# A minibinder on the helical face of Thermococcus Csm2

The binder covered a largely helical surface of Csm2, a CRISPR system Cms protein from Thermococcus. On this face, a patch of hydrophobic side chains lay among charged and polar ones, many of them arginines and lysines. The structures and binding changes described here were computed for each variant, not measured.

Target sequence: MGYNSFQGGGYSRNRGYQGQRQPPGNDKIEEIKRSAKNFFEWSAQERLQNAMELGKYLSHNLKTNQIRRVLEIARRIHLEIRRGKERDFVDDVVRMRYLLAYAVGKTTNRNQREALKNFYEILDQMLDVIMKPKDSEDLKPAEKFEIFYDFLQAVVAYHKFYGGVD

Starting binder sequence: DEFDFDFDNPEELRELAYELFPAFFSGDDEELERLVKKFGLLNPDGEYSIDKVFKVLVKAYDYEEKEEEEEEQ

Modelled complex:
Amino acid sequence: MGYNSFQGGGYSRNRGYQGQRQPPGNDKIEEIKRSAKNFFEWSAQERLQNAMELGKYLSHNLKTNQIRRVLEIARRIHLEIRRGKERDFVDDVVRMRYLLAYAVGKTTNRNQREALKNFYEILDQMLDVIMKPKDSEDLKPAEKFEIFYDFLQAVVAYHKFYGGVD
Amino acid sequence: DEFDFDFDNPEELRELAYELFPAFFSGDDEELERLVKKFGLLNPDGEYSIDKVFKVLVKAYDYEEKEEEEEEQ
């Protein structure tokens, strides 16, 4: 018998019971939720890593078209900013926020609803910071929205990379 | 006229709230395509207009919110 084991045969086997103690399945998503209010302080590396982890999580739980719908709404706002219609910008962000929240409530599939809720809570915190500008020399709301839009594009890309269904 | 339907028509608003809103957010492309063609929510290039769809989603939400308020009375 040529078995090599650091722990030998006496180590405690859980018999594959990871779920026995209800292990946290979404610890990285919970970390992202906790940090989302500080989104504009994330480094470029943190933005990329968090987009990757969120995209990976969503690839198991949501269809590609469900993720793309959020990007399409954000793209509309992005285009309004580029056309210099920034005064309508805040109202459209308000509308995006409640439409996303309402969409969670109308989702009947329990797993999809939970994934959408996690996704939208993260986005909603970022949008809330965008809507509450300080008088200081911080980034303008429109500039913050462009950073948010870039992040959302990365989430969609990683959703596809990790095999999100169409 | 920007749309092929009347935003003040409660029957059309009800259809949009019960059919378009769920089709959009559930990712049902076939149903979304049917509805955007039915209601003329298209760009000149034949692709659906996110600008028109967004405005309609807002109207559908407002309609359902008003109906829920009246039912609570």

The 73-residue starting design met this surface with three helices. Phe21, Phe24 and Phe25 of its first helix and Phe54, Leu57 and Tyr61 of its third lay across a patch that included the target's Ile73, Leu99, Tyr102 and Ala103. Around them, the binder's Asp29, Asp51 and Glu64 paired with the target's Arg69, Arg76 and Lys106, respectively. Every edit was made to the binder, and each trial was compared with the parent, the best design up to that point.

## The first and third helices

The first trial changed Glu19 to Asp in the first helix, and predicted affinity improved. Neither residue made steady contact with the target, so the effect was presumably indirect. Nearby, the binder's Pro22 came to rest on the target's Lys106 and the backbone of Phe25 gained a hydrogen bond to the target's Gln66, while Ile50 lost touch with the target's Arg76. The shorter acid may have let the helix settle differently. This variant became the parent.

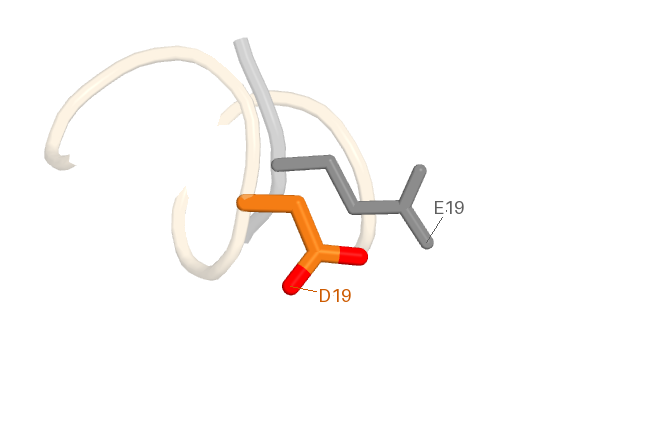
Glu19 to Asp, with no target residue close enough to draw; in the close-ups, the old side chain is gray, the new one orange and target residues blue. Only one of the repeated predictions is pictured each time, with dashes for its possible hydrogen bonds; the text goes by what most predictions agree on, which may be fewer bonds.

With Tyr61 to Phe and Glu64 to Ile introduced into the third helix, predicted affinity fell sharply. Phe61 kept the tyrosine's contacts with the target's Tyr98 and Tyr102. Ile64 still touched Tyr102, but could not reproduce the glutamate's hydrogen bond to it or the salt bridge to the target's Lys106. The binder's Phe21 and Pro22 also left Lys106, and the bond to Gln66 disappeared. Losing the carboxylate was a plausible cause, although the edits were not separated.

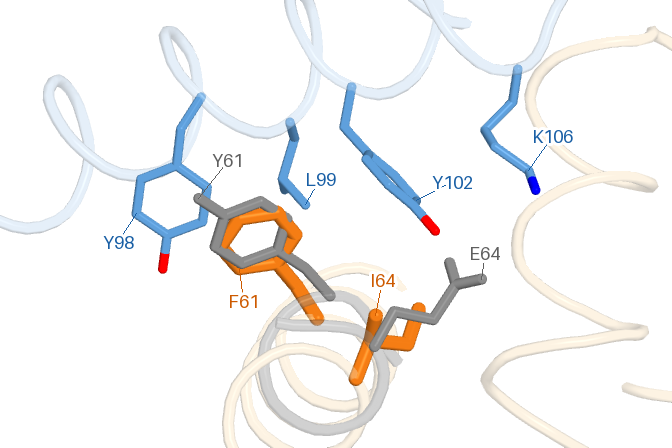
Tyr61 to Phe and Glu64 to Ile, beside the target's Tyr98, Leu99, Tyr102 and Lys106.

Ser26 to Ala, at the end of the first helix, pointed to a large loss of predicted affinity. The serine had hydrogen-bonded through its backbone to the target's Lys63, and the variant could not be placed on the target with confidence. Alanine offers the same backbone groups, so that contact did not explain the result. The hydroxyl may have helped to shape the end of the helix.

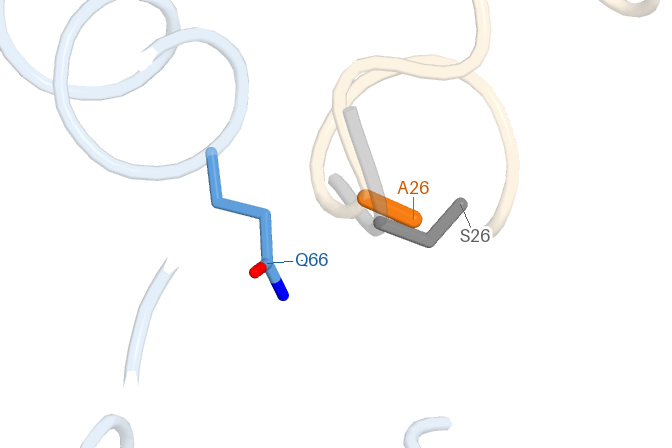
Ser26 to Ala, beside the target's Gln66.

## The charged border of the site

Relative to the parent, a variant with Ile50 to Glu in the third helix was predicted to bind worse. The isoleucine had rested against the target's Glu72. The glutamate kept that contact and formed a salt bridge with the target's Arg75, but it also brought a negative charge close to Glu72. Repulsion, together with the cost of taking a carboxylate partly out of water, probably outweighed the new pairing.

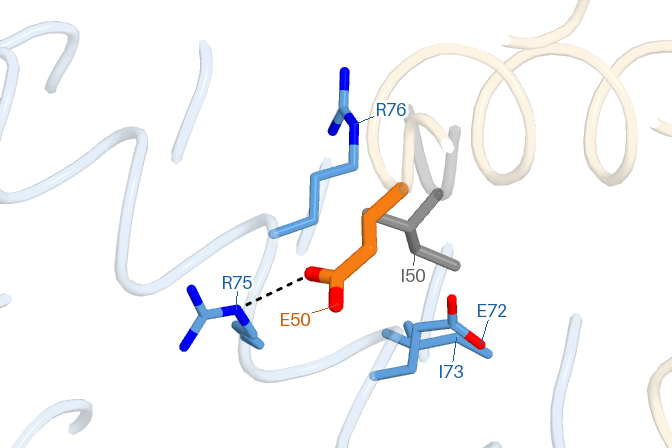
Ile50 to Glu, among the target's Glu72, Ile73, Arg75 and Arg76.

For the Asp29 to Tyr variant, altered in the second helix, the computed strength of binding shrank greatly. The aspartate had made a hydrogen bond to the target's Asn65 and a salt bridge to its Arg69. No reliable bound arrangement emerged for the tyrosine variant. A large neutral ring was probably a poor substitute for a compact acid between these polar partners.

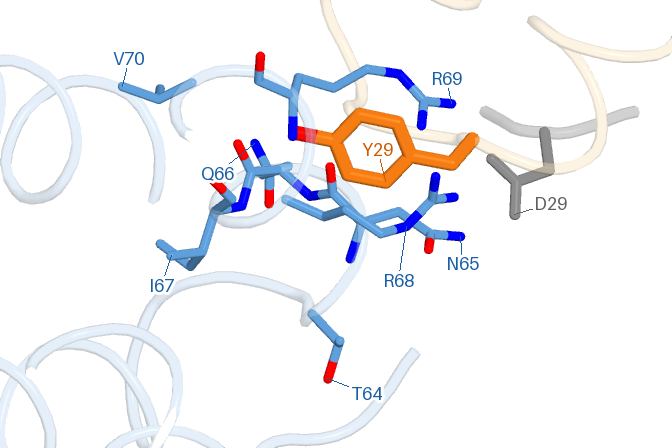
Asp29 to Tyr, laid onto the parent's pose near the target's Asn65, Gln66, Arg68 and Arg69.

Introduced into the first helix, Ala17 to Leu severely compromised predicted affinity. The alanine's backbone had hydrogen-bonded to the target's Lys106, whereas the variant had no dependable position on the target. Leucine could in principle make the same bond, so the likelier difficulty was room for its side chain, either within the binder or against the target.

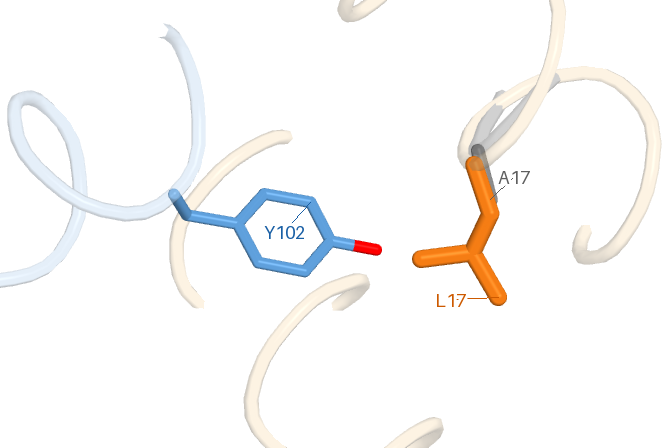
Ala17 to Leu, beside the target's Tyr102.

## The aromatic residues of the first helix

With Phe21 to Met in place, predicted affinity fell. The phenylalanine had spanned the target's Leu99, Tyr102, Ala103 and Lys106. Methionine reached only Leu99 and Tyr102, and the neighbouring binder residue Pro22 also lost its contact with Lys106. Hydrophobicity alone was apparently insufficient here, since a narrow, flexible chain covered less of the surface than a broad ring.

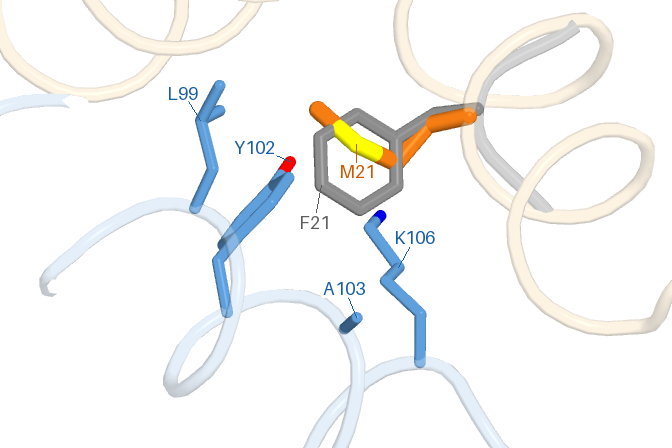
Phe21 to Met, against the target's Leu99, Tyr102, Ala103 and Lys106.

Phe21 to Leu, combined with Glu64 to Lys in the third helix, signalled a loss of predicted affinity. Leu21 retained only the contact with the target's Tyr102. Lys64 also lay against Tyr102, but gave up the hydrogen bond and replaced the salt bridge with a like charge near the target's Lys106. The binder's Ile50 regained Arg76, while its Pro22 left Lys106 and its Phe25 lost the bond to Gln66. Either the smaller hydrophobe or the reversed charge could have been responsible.

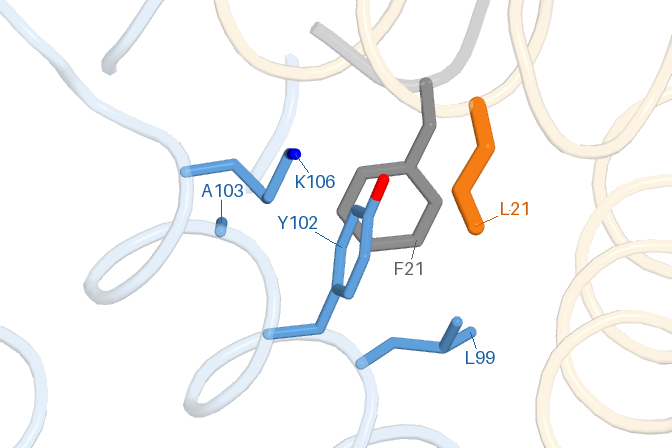
Phe21 to Leu, against the target's Leu99, Tyr102, Ala103 and Lys106.

Compared with the parent, a variant carrying Phe24 to Lys and Glu64 to Trp was predicted to bind far worse. Phe24 had lain against the target's Arg69 and Ile73, with a backbone hydrogen bond to the arginine, and Glu64 had engaged the target's Tyr102 and Lys106. The variant's placement was too uncertain to assign new contacts. A lysine beside Arg69 would be expected to repel it, and tryptophan could not form the salt bridge to Lys106, but their separate costs remained unknown.

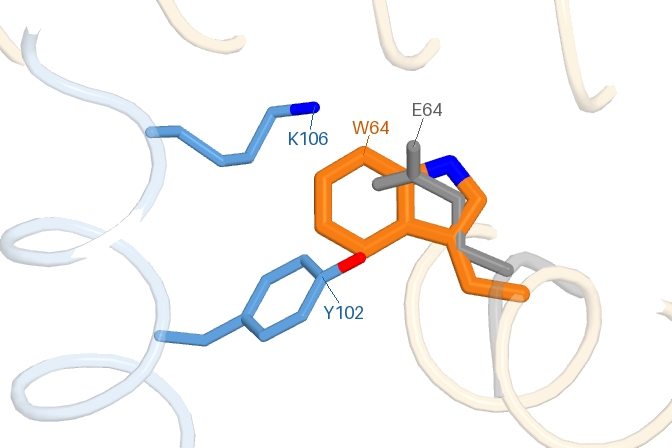
Glu64 to Trp, laid onto the parent's pose beside the target's Tyr102 and Lys106.

## The rim of the interface

For the variant with Asp29 to Glu in the second helix and Ile50 to Leu in the third, computed binding weakened greatly. No trustworthy complex was obtained in which to follow the former contacts of Asp29 with the target's Asn65 and Arg69, or of Ile50 with its Glu72. Both edits preserved chemical class, one lengthening an acid and the other moving a branch. Exact shape therefore seemed to matter at one position at least.

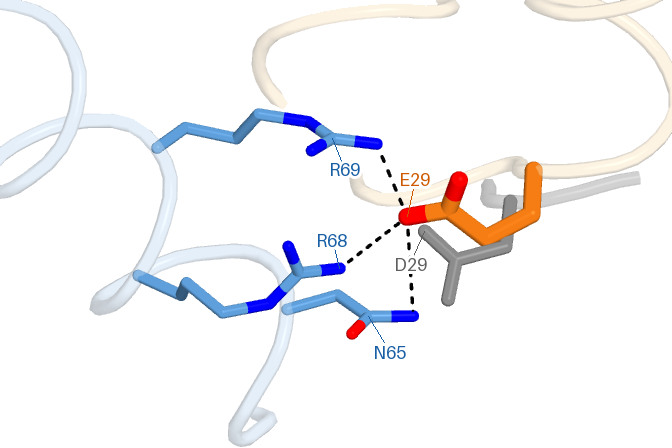
Asp29 to Glu, near the target's Asn65, Arg68 and Arg69.

Introduced together, Ser26 to Ala in the first helix and Tyr48 to Leu in the loop before the third gave a much lower predicted affinity. Ser26 had bonded through its backbone to the target's Lys63, and Tyr48 had hydrogen-bonded to the target's Glu72, which a leucine side chain cannot do. The bound position was again uncertain. Because Ser26 to Ala had been highly damaging alone, the trial revealed little about Tyr48.

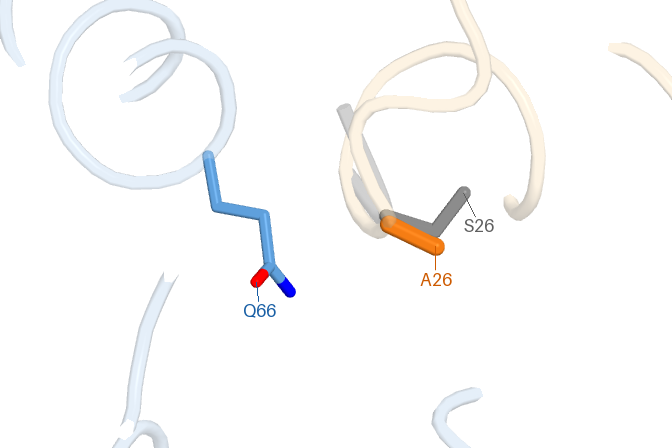
Ser26 to Ala, shown next to the target's Gln66.

With Glu68 to Ser near the far end of the third helix, predicted affinity held about steady. The glutamate had only grazed the target's Tyr102, and the serine made no lasting contact. Elsewhere, the binder's Ile50 returned to the target's Arg76. Position 68 appeared to contribute little, and the parent was retained.

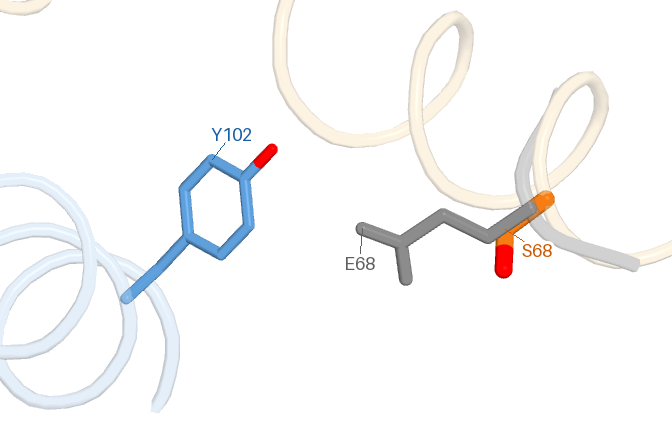
Glu68 to Ser, near the target's Tyr102.

Ala17 to Ile, in the first helix, indicated a steep drop in predicted affinity. The parent's backbone bond from this position to the target's Lys106 could not be traced, because the variant found no convincing fit. Leucine and isoleucine branch differently yet fared alike, which suggested that their shared bulk was the obstacle.

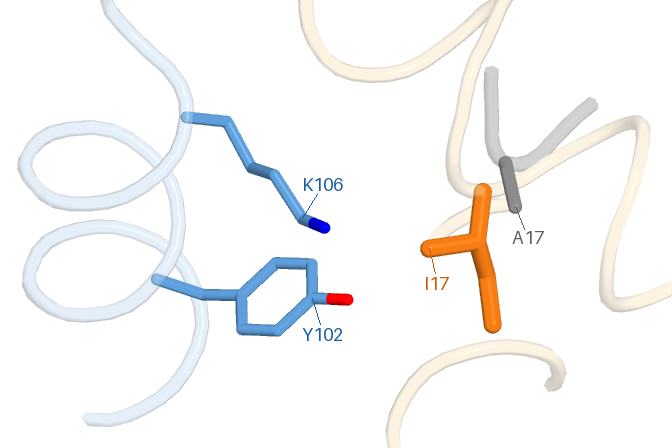
Ala17 to Ile, near the target's Tyr102 and Lys106.

Relative to the parent, Lys55 to Arg in the third helix left predicted binding about the same. The lysine had only brushed the target's Arg76, and the arginine placed its positive charge close to that residue. The binder's Ile50 also regained contact with Arg76. Exchanging one cation for another at this edge seemed to matter little, and the edit was not carried forward.

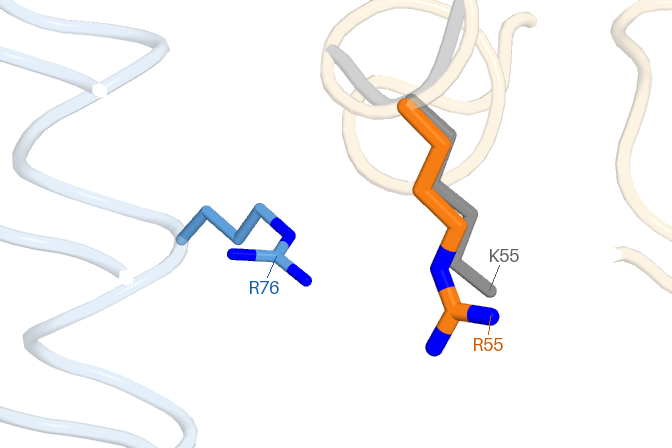
Lys55 to Arg, beside the target's Arg76.

## The surfaces facing Arg69, Tyr102 and Lys106 of the target

For the variant with Ala17 to Gly in the first helix and Leu32 to Tyr in the second, the computed strength of binding shrank. Gly17 preserved the backbone bond to the target's Lys106. Tyr32 settled against the target's Arg69, which leucine had scarcely reached, but the binder's Tyr48 lost its hydrogen bond to the target's Glu72. Glycine tends to destabilize helices and may have been costly, although the trial did not isolate it.

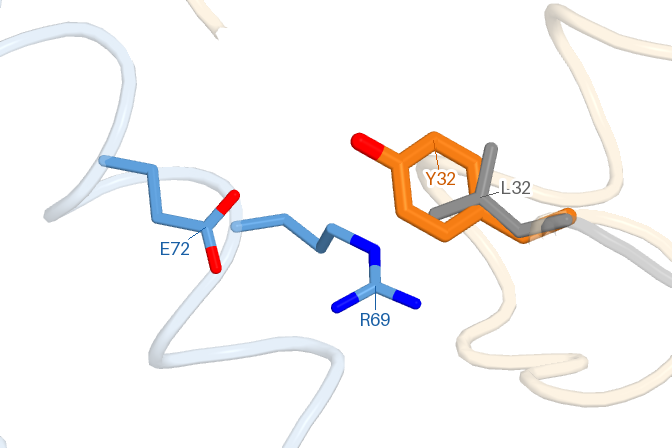
Leu32 to Tyr, beside the target's Arg69 and Glu72.

Introduced alongside Glu65 to Met in the third helix, Leu32 to Tyr gave an improved predicted affinity. Tyr32 again lay against the target's Arg69, a favorable type of pairing for an aromatic ring. Met65 reached the target's Tyr102, where the glutamate had made no steady contact. The binder's Phe25 added contact with the target's Leu100, and Ile50 regained Arg76. Added packing on both flanks plausibly explained the gain, but neither edit could be credited alone. Both were carried into the new parent.

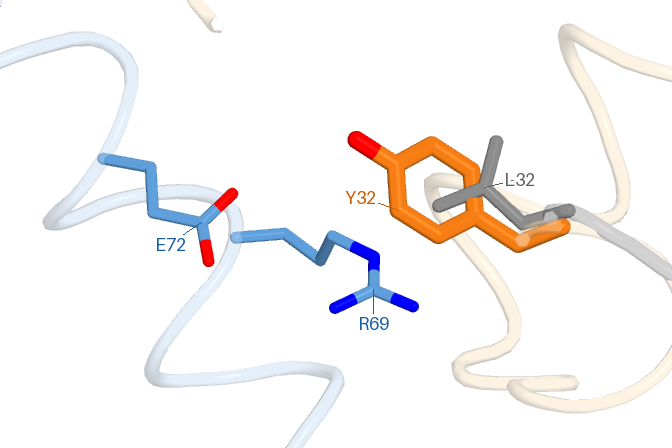
Leu32 to Tyr, shown with the target's Arg69 and Glu72.

With Pro22 to Asn in the first helix, predicted affinity fell. Proline had rested on the target's Lys106, which asparagine only skimmed. The binder's Ala17 lost its bond to that lysine, and Phe25 withdrew from the target's Leu99 and Leu100. New contacts, from Phe24 to the target's Glu72 and from the Gly27 backbone to its Asn65, did not compensate. Proline's rigid ring may have held the helix in a shape that suited the hydrophobic patch. The parent was kept.

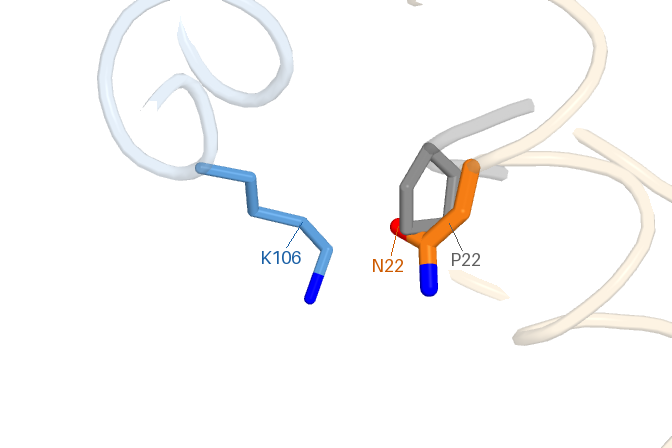
Pro22 to Asn, beside the target's Lys106.

## What the target asks of a binder

The best design overall carried Glu19 to Asp, Leu32 to Tyr and Glu65 to Met. It was predicted to bind better than the starting design, with a confidently modelled interface.

Final binder sequence: DEFDFDFDNPEELRELAYDLFPAFFSGDDEEYERLVKKFGLLNPDGEYSIDKVFKVLVKAYDYEMKEEEEEEQ

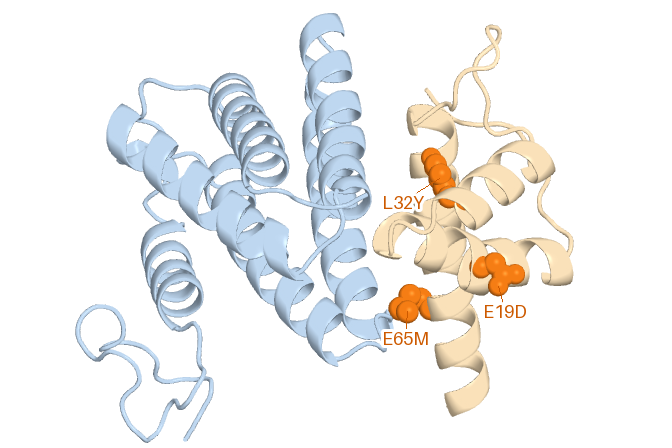
The final complex, with the target in pale blue, the binder in pale orange and the side chains that differ from the start as orange spheres.

The predictions favored an aromatic centre over the target's Ile73, Leu99, Tyr102 and Ala103. The binder supplied it through Phe21, Phe24, Phe25, Phe54 and Tyr61, with the clearest evidence for a full ring at position 21. Phe25 and Phe54 were never varied, so their importance rested on contacts alone. At the flanks, the favored design combined Tyr32 against the target's Arg69 with Met65 against its Tyr102.

Around that centre, the predictions favored keeping a short acid at binder position 29, facing the target's Asn65 and Arg69, and a glutamate at 64, facing its Tyr102 and Lys106, although position 64 was only edited in combination. They also favored alanine at 17, aspartate at 19, proline at 22, serine at 26 and isoleucine at 50, while positions 55 and 68 tolerated the edits tried. They argued against bulk at 17, an acid beside the target's Glu72 and the removal of acids paired with its basic residues. Even modest edits in the first helix carried a predicted cost, including at positions that met the target only through their backbone.